# Redesigning a minibinder against a halobacterial nucleotidyl transferase domain

The target was a polymerase nucleotidyl transferase domain-containing protein from Halobacteria.

Target sequence: MTTEYVTRRMSETADEALSDGAHETAASTFVERARSRHGDDVAELYVFGSTVRSEASGRSSDVDVLVVLRDDVEHDAVADSLRDIAYDVMLEYGPLVELHILSESTFERYRDEGNPFVRNVVAEGRAYA

Starting binder: NEEEKRFLELIVPIAKERFKRIAKVDDPEHLKKKFLNDEKFQQKFIIRTLENNGAEEEAREFERKKKSELGKEIIEKLKEEIKKL

In silico complex, binder last:
């Protein structure tokens, strides 16, 4: 098996799809680990995007998660720890967990202002808090 | 030997390409820091990359050899390539 063949297969496989089971397992595992390690730090947690909508178009392998951190936490340190969890989940199950991390005050301000990203996540996402 | 050289030449490029794809959609500096500093992460990254590419036999071989001199050489060459990114 040549390097070029394997590289091409990797690109095509990543573009076409992972099973819905893998996406759901990655999402639930991330949520469980994030709550176990950082439950006291997290105000809100949403899973959204193609994983929630069950969309097959484009065959994204990403799991989208919005994490809202309480204002009184070490934001960067918690965010880095959550990224480490997401990377570990990706290696265990396949899908990349793409994190979107906001402070609670920023999340509330965006929500009050009608920010389109936050509005869509709240309307279409699945809340875990 | 020649088998070991072929194994090295197969694994490093495909793992580097997977790293680059992930780095485009997340924090590339944090991902790089995680990769360079976590030996278990490095090993799992290579195994998972091979599995995702249908290289199941190669993944099992790397799992058996990950702590051998060959496995360490593969990881070190991959780390060198990732540092350049």
């Amino acid at each position: 098996m040549t390097t070029e063949y394997v590289t091409r297969r990797m690109s095509e496989t990543a573009d076409e799809a992972l099973s819905d089971g893998a996406h759901e397992t990655a999402a639930s595992t991330f949520v469980e680990r994030a709550r176990s390690r950082h439950g006291d730090d997290v105000a809100e947690l949403y899973v959204f995007g193609s994983t929630v909508r069950s969309e097959a178009s484009g065959r994204s392998s990403d799991v989208d998660v919005l994490v809202v951190l309480r204002d009184d936490v070490e934001h960067d340190a918690v965010a880095d720890s959550l990224r480490d969890i997401a990377y570990d989940v990706m290696l265990e199950y396949g899908p990349l967990v793409e994190l979107h991390i906001l402070s609670e005050s920023t999340f509330e301000r965006y929500r009050d202002e009608g920010n389109p990203f936050v509005r869509n996540v709240v309307a279409e996402g699945r809340a875990y808090a | 030997n020649e088998e070991e050289k072929r194994f090295l030449e197969l694994i490093v490029p495909i793992a580097k390409e997977r790293f680059k794809r992930i780095a485009k959609v997340d924090d590339p500096e944090h991902l790089k820091k995680k990769f360079l500093n976590d030996e278990k992460f490095q090993q799992k990254f290579i195994i998972r990359t091979l599995e995702n590419n249908g290289a199941e036999e190669e993944a099992r071989e790397f799992e058996r050899k990950k702590k051998s001199e060959l496995g360490k050489e593969i990881i070190e060459k991959l780390k060198e390539e990732i540092k350049k990114l």

Nothing was measured in a lab: the structures and the effect of each change were all computed predictions.

## Around the target's Tyr87 and Leu91

Round 1 made the replacement K20L in the binder's first helix, and predicted affinity increased. Neither lysine nor leucine held a steady contact with the target, so the benefit was presumably indirect. Earlier in that helix, Leu10 and Ile14 began to rest against target Met10, which suggested that the helix had settled differently. This design became the baseline.

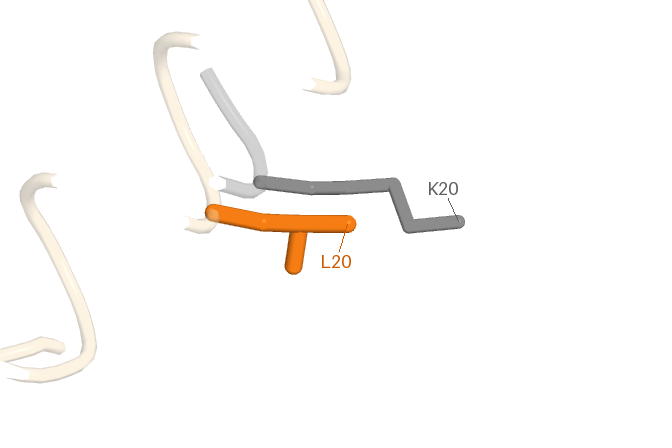
K20L, with the old side chain in gray and the new in orange; target residues, blue in these close-ups, were too distant to draw here. In every panel, a dashed line is a polar contact in that particular model; the description keeps to bonds found in a majority of the models.

Round 2 paired R48E with N53Y in the third helix. Predicted affinity decreased sharply, and the binder could no longer be placed reliably. Binder Arg48 had hydrogen-bonded to the backbone of target Leu91 and Glu92, while Asn53 had touched target Met10. A glutamate beside the acidic end of a target helix was a plausible source of repulsion, although the tyrosine could have contributed. Both were discarded.

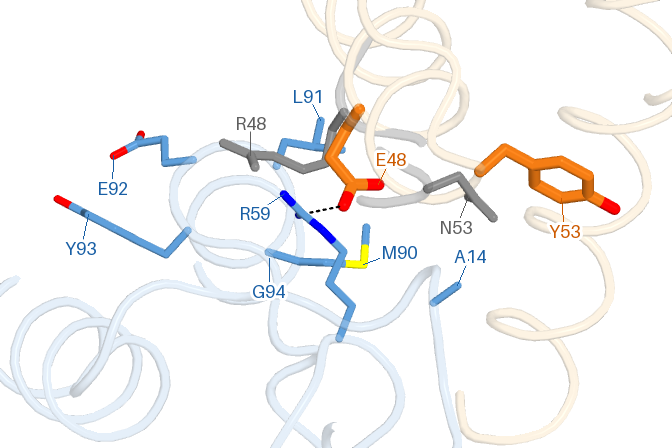
R48E and N53Y, with target residues including Ala14, Leu91, Glu92 and Gly94.

With D26Q, in the loop after the first helix, round 3 increased predicted affinity. The aspartate had formed a salt bridge with target Arg83 and a hydrogen bond with target Tyr87. Glutamine gave up both, stayed against the ring, and hydrogen-bonded to the backbone of target Val97 and Leu99. Its longer, neutral side chain may have suited that strand, and binder Lys34 also gained a salt bridge to target Asp84. D26Q joined the baseline.

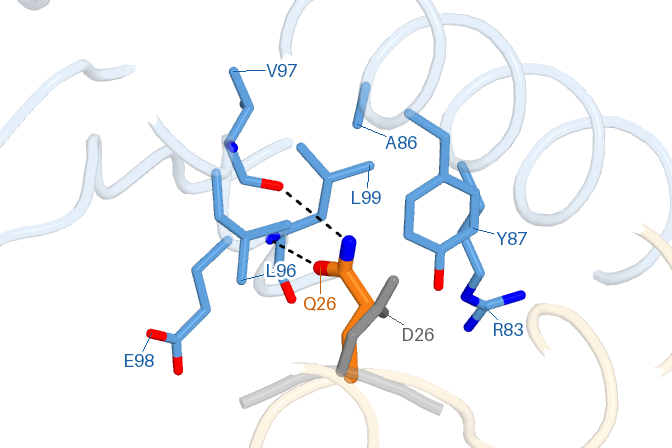
D26Q, with target Arg83, Tyr87 and the strand from Leu96 to Leu99.

Round 4 introduced H30N and K34Y in the second helix, and predicted affinity fell steeply, leaving no trustworthy binding arrangement. Binder His30 had hydrogen-bonded to target Asp84 and the backbone of target Asp80, and binder Lys34 had paired with the same Asp84. Removing both partners of this acidic patch probably hurt, but their shares could not be separated. The baseline stood.

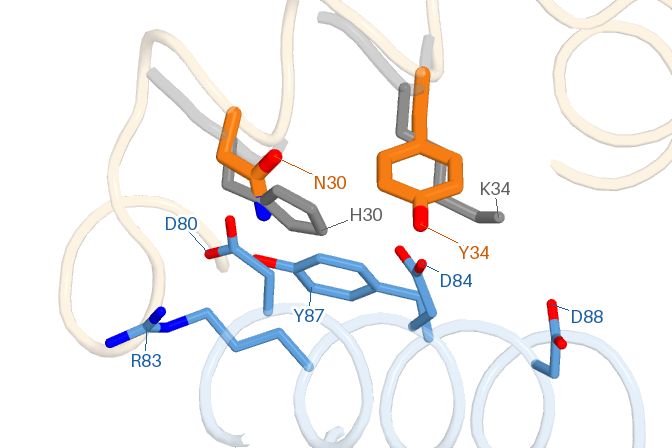
H30N and K34Y superimposed on the earlier design's pose, near target Asp80, Arg83, Asp84 and Tyr87.

Round 5 combined Q26T in the loop with N52L in the third helix, giving a large increase in predicted affinity. Thr26 stayed against target Tyr87 without glutamine's bonds to the strand, and Leu52 exchanged a hydrogen bond for nonpolar packing at target Gly94. In the binder's first helix, Arg18 bonded to the backbone of target Met90, Ile22 moved onto target Tyr87, and Val25 regained target Leu96. Better packing may have outweighed the lost bonds, though neither replacement could be credited alone. Both were carried forward.

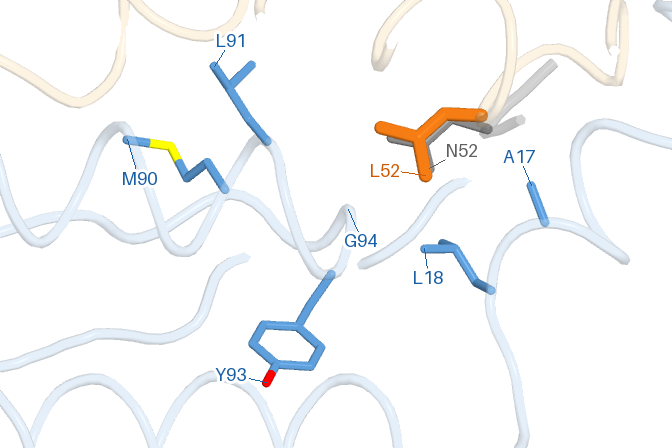
N52L, with target residues including Ala17, Leu18, Tyr93 and Gly94.

L31E and K34G, both in the second helix, came in round 6 and greatly decreased predicted affinity. Both original residues had lain against target Tyr87, with Lys34 also bridging to target Asp84. Neither new residue kept a steady contact, and the binder docked differently. Lost cover for the aromatic ring and glycine's tendency to loosen helices were both reasonable explanations. Neither was kept.

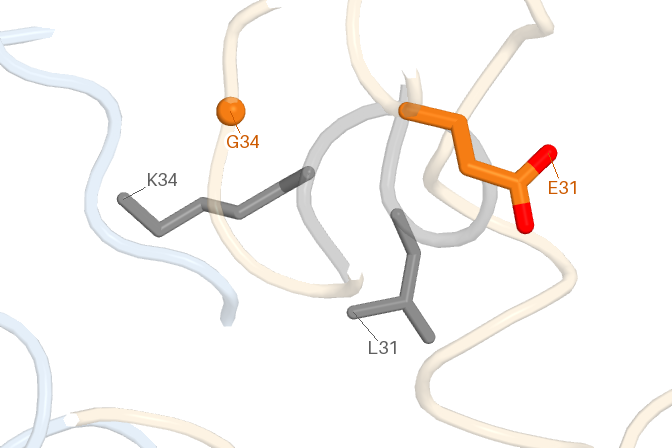
L31E and K34G, with the old binder superimposed on the new pose and no target residue near enough to draw.

## The Met10 helix, the Tyr87 ring and the Leu96 strand

Round 7 tested N53F at the end of the third helix, and predicted affinity was essentially unchanged. Phenylalanine kept asparagine's contact with target Met10 and also reached target Ala14. Meanwhile, binder Asp27 lost its salt bridge to target Arg83, and binder Lys44 left target Leu91, perhaps offsetting the added packing. The baseline retained Asn53.

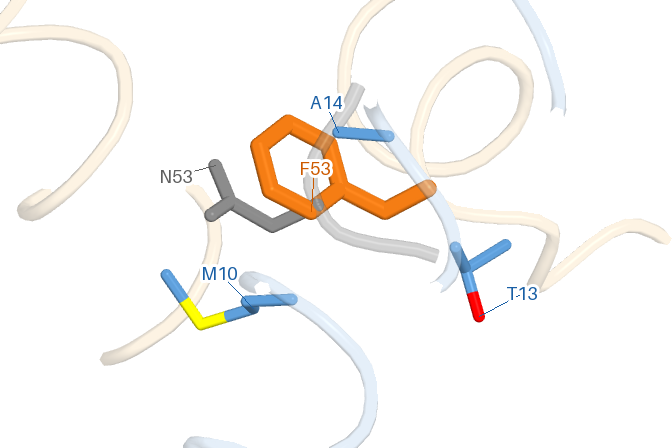
N53F beside target Met10, Thr13 and Ala14.

In round 8, I14V in the first helix and A55F in the loop after the third decreased predicted affinity and were dropped. Val14 still touched target Met10, and Phe55 leaned on target Arg9, which alanine had only grazed. However, binder Lys44 lost its contacts with target Leu91 and Glu92. Valine may have filled its space less well, or the bulky ring may have shifted the binder.

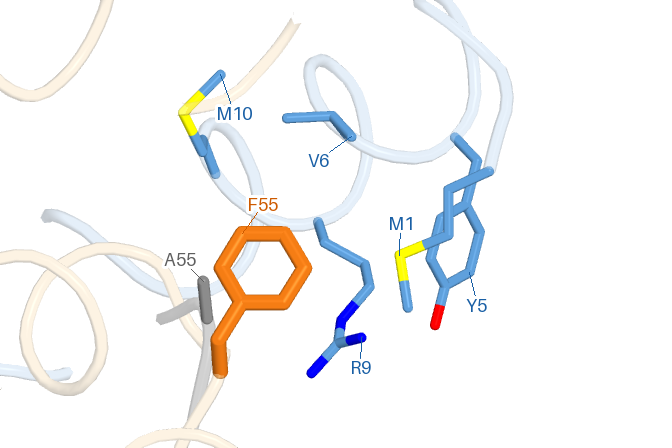
A55F, with target Met1, Tyr5, Val6, Arg9 and Met10.

Round 9 made L31F in the second helix, with no appreciable change in predicted affinity. Like leucine, phenylalanine lay against target Tyr87 and bonded to it through the binder's backbone, so either hydrophobic side chain seemed acceptable. Binder Lys34 lost its salt bridge to target Asp84 at no net cost, suggesting that this bridge was not indispensable. Leu31 stayed.

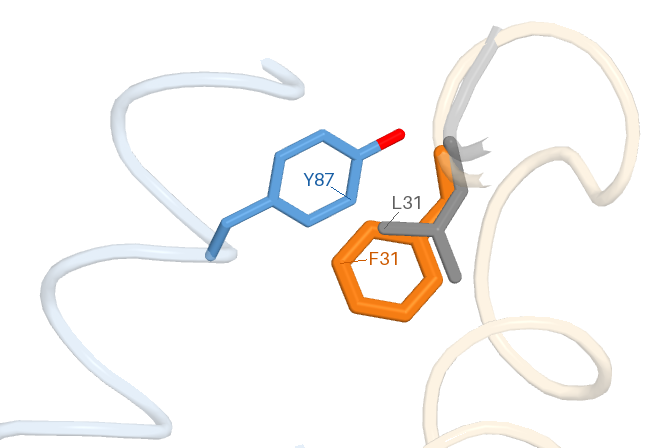
L31F next to target Tyr87.

Round 10 placed R21P in the first helix, and predicted affinity decreased. Proline actually made fuller contact with target Leu96 than arginine had. But it lacks the backbone NH that a helix needs, and a distortion would explain why binder Leu10, Ile14 and Val25 came away from target Val6, Met10 and Leu96, respectively. It was not adopted.

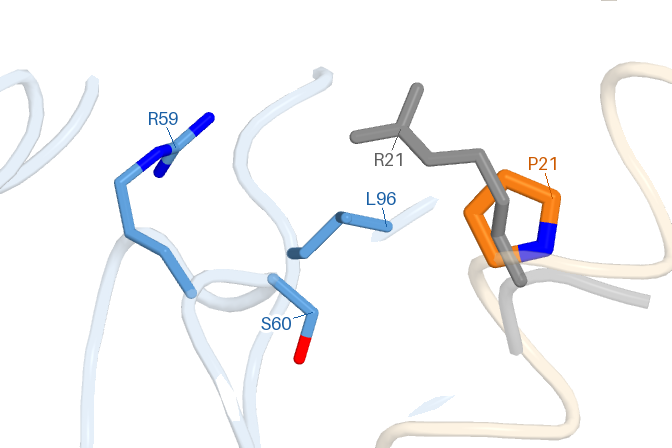
R21P, with target Arg59, Ser60 and Leu96.

After E57V and E58W in the fourth helix, in round 11, predicted affinity stayed about level. Position 57 went from marginal contact to nothing steady. Position 58 traded a salt bridge with target Arg9 for tryptophan packing against target Val6 and Met10, apparently a roughly even exchange. The baseline kept both glutamates.

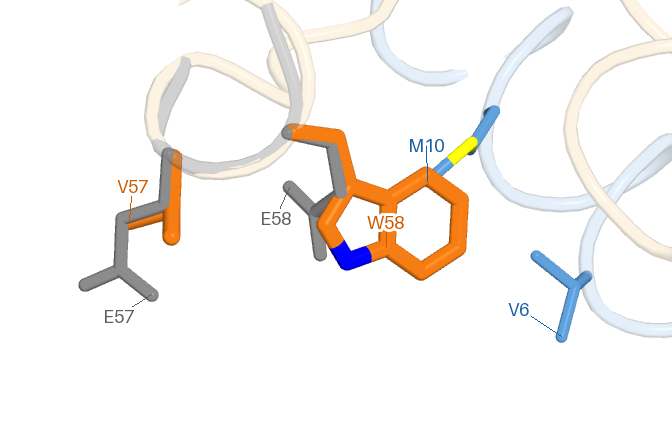
E57V and E58W near target Val6 and Met10, with the old binder superimposed on the new pose.

Round 12 tried V25M at the end of the first helix, and predicted affinity hardly moved. Valine had touched target Leu96 and Glu98. Methionine also reached target Ser60, Ser61, Met90 and Val97, and its backbone bonded to that of target Leu99. Binder Leu10 lost target Val6, but the contacts did not really explain why so much extra reach brought nothing. Val25 remained.

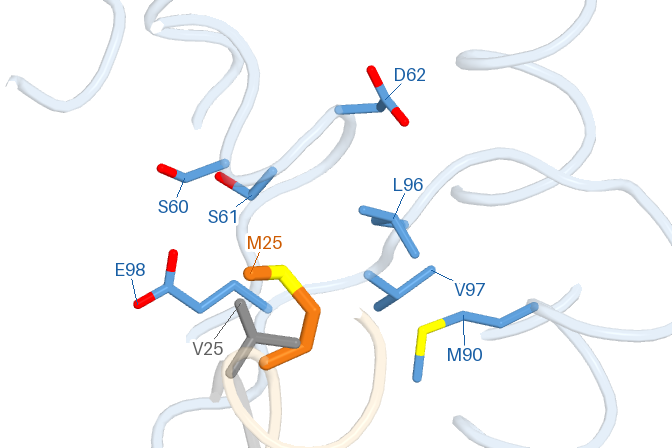
V25M among target residues including Ser60, Ser61, Met90, Leu96 and Glu98.

## The third helix and its surroundings

Round 13 combined E51N in the third helix with A55E in the following loop, which decreased predicted affinity. Asn51 only brushed target Ala17, where glutamate had made no steady contact, and Glu55 lost alanine's faint contact with target Arg9. Farther away, binder Leu10 and Ile14 left target Val6 and Met10, and binder Asp27 lost its bridge to target Arg83. The cost was probably indirect, and the pair was set aside.

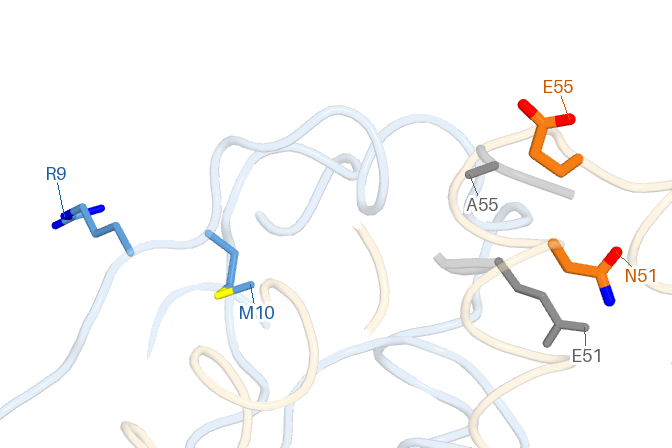
E51N and A55E, with target Arg9 and Met10.

F45D, in the third helix, was round 14's only replacement, and it produced a large decrease in predicted affinity. Phenylalanine had rested on target Leu91, and aspartate still touched it. A small carboxylate is costly to shield from water and offers a leucine little nonpolar surface, which likely made the surviving contact a poor one. Phe45 was retained.

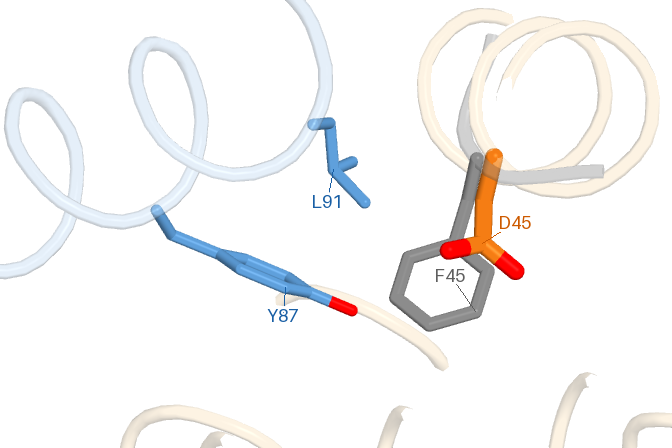
F45D beside target Tyr87 and Leu91, with the old binder superimposed on the new pose.

Round 15 brought back I14V, now with K44E in the third helix. Predicted affinity decreased, so the baseline held. Val14 again kept target Met10. Binder Lys44 had bridged to target Asp88 and Glu92, whereas glutamate lost both bridges and only skimmed target Leu91. Charge reversal was an obvious suspect, but I14V had appeared in both this decrease and round 8's without being tested alone.

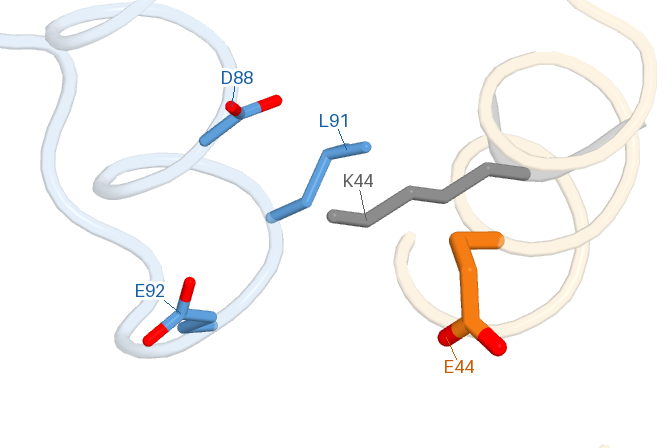
K44E, with target Asp88, Leu91 and Glu92.

Round 16 paired R21Q in the first helix with R48K in the third, and predicted affinity increased. Gln21 settled against target Leu96, which arginine had scarcely reached. Lys48 gave up arginine's bonds to the target backbone but kept the positive charge and the contact with target Leu91. Binder Val25 also gained target Met90, and Thr26 hydrogen-bonded to target Tyr87. A closer fit around the end of the first helix may have helped, whichever replacement caused it. Both entered the baseline.

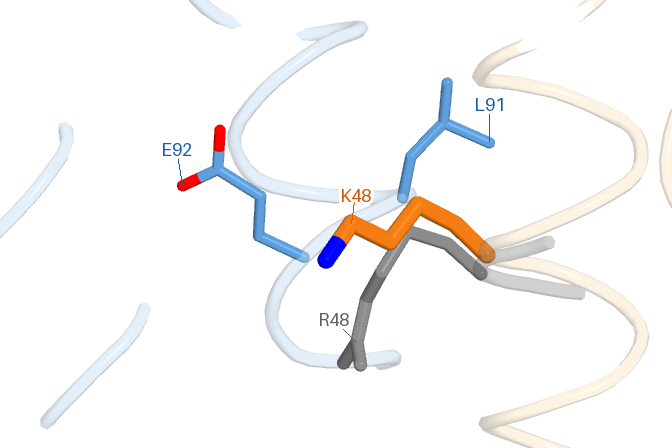
R48K beside target Leu91 and Glu92.

In round 17, Q21W in the first helix and E58V in the fourth sharply decreased predicted affinity. Tryptophan made only glancing contact with target Leu96, while Val58 reached target Met1 and Val6 from a position that had no steady partner in the baseline. The contacts just gained by binder Val25 and Thr26 disappeared. Tryptophan may have been too bulky, although valine's part remained unknown. Both were rejected.

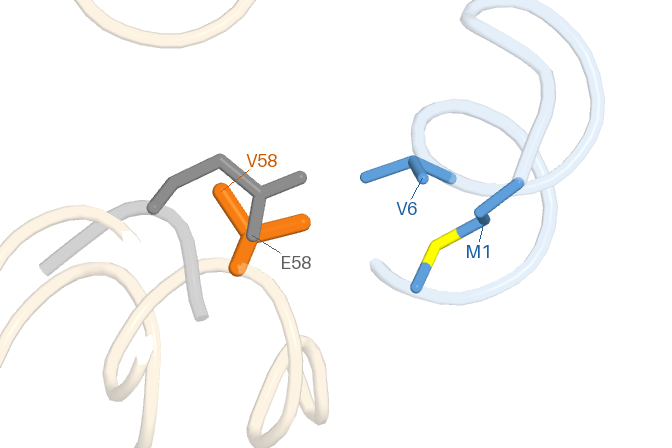
E58V, with target Met1 and Val6.

Round 18 made N53R in the third helix, and predicted affinity decreased. Arginine kept target Met10, added target Ala14 and bonded through its backbone to target Thr13. Yet binder Val25 left target Met90, Thr26 lost its bond to target Tyr87, and Lys34 stopped packing against target Asp84. As with N53F, local gains seemed to come at a price elsewhere, and Asn53 stayed.

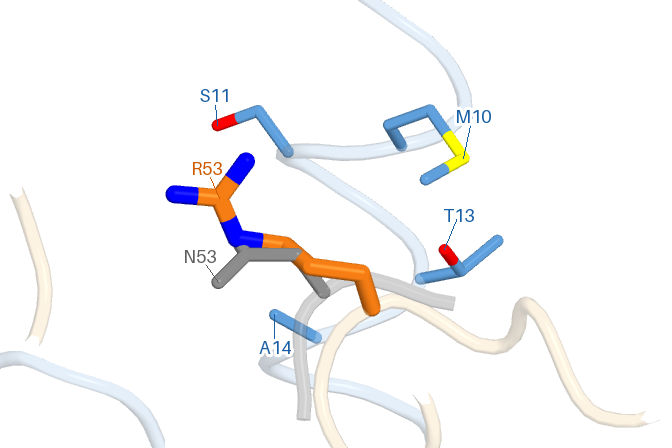
N53R, with target Met10, Ser11, Thr13 and Ala14.

## The whole interface

The best design came from round 16 and carried K20L, R21Q, D26T, R48K and N52L. Its predicted affinity was far above that of the starting binder, and its interface was modelled with confidence.

Final sequence: NEEEKRFLELIVPIAKERFLQIAKVTDPEHLKKKFLNDEKFQQKFIIKTLELNGAEEEAREFERKKKSELGKEIIEKLKEEIKKL

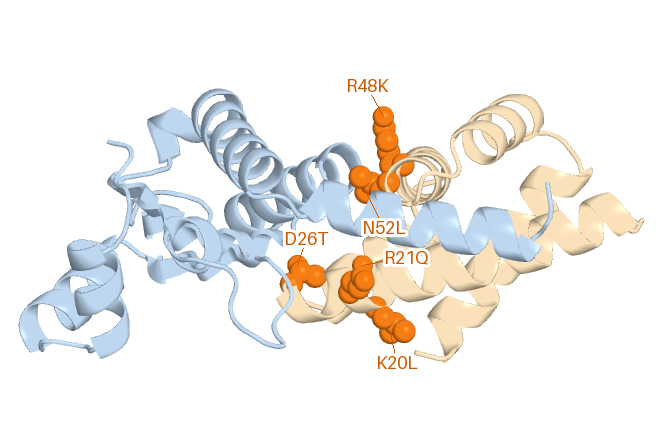
The final complex, with the target in pale blue, the binder in pale orange and side chains that differ from the start as orange spheres.

The predictions favored a hydrophobic face over target Tyr87, Met90, Leu91 and Leu96, supplied by binder Ile22, Val25, Leu31, Phe41 and Phe45. Position 45 gave the clearest evidence for a nonpolar side chain, while 25 and 31 tolerated larger ones without benefit. Binder Leu10 and Ile14 covered target Met10, and Leu52 covered target Gly94. Leucine was also preferred at binder position 20, outside the interface.

Around that face, the favored binder had neutral polar residues at 21 and 26, Arg18 bonding to the target backbone, and a modest asparagine at 53. Its His30, Lys34, Lys44 and Lys48 lined the acidic target helix running from Asp80 to Glu92, although the tests of those four all involved paired replacements.

The predictions argued against aspartate at binder position 45, proline at 21 and arginine at 53. Less conclusively, they disfavored acids at 31, 44 and 48, valine at 14, tryptophan at 21, and replacing His30 and Lys34 together. Extra contacts from a bigger side chain were not enough by themselves to increase predicted affinity.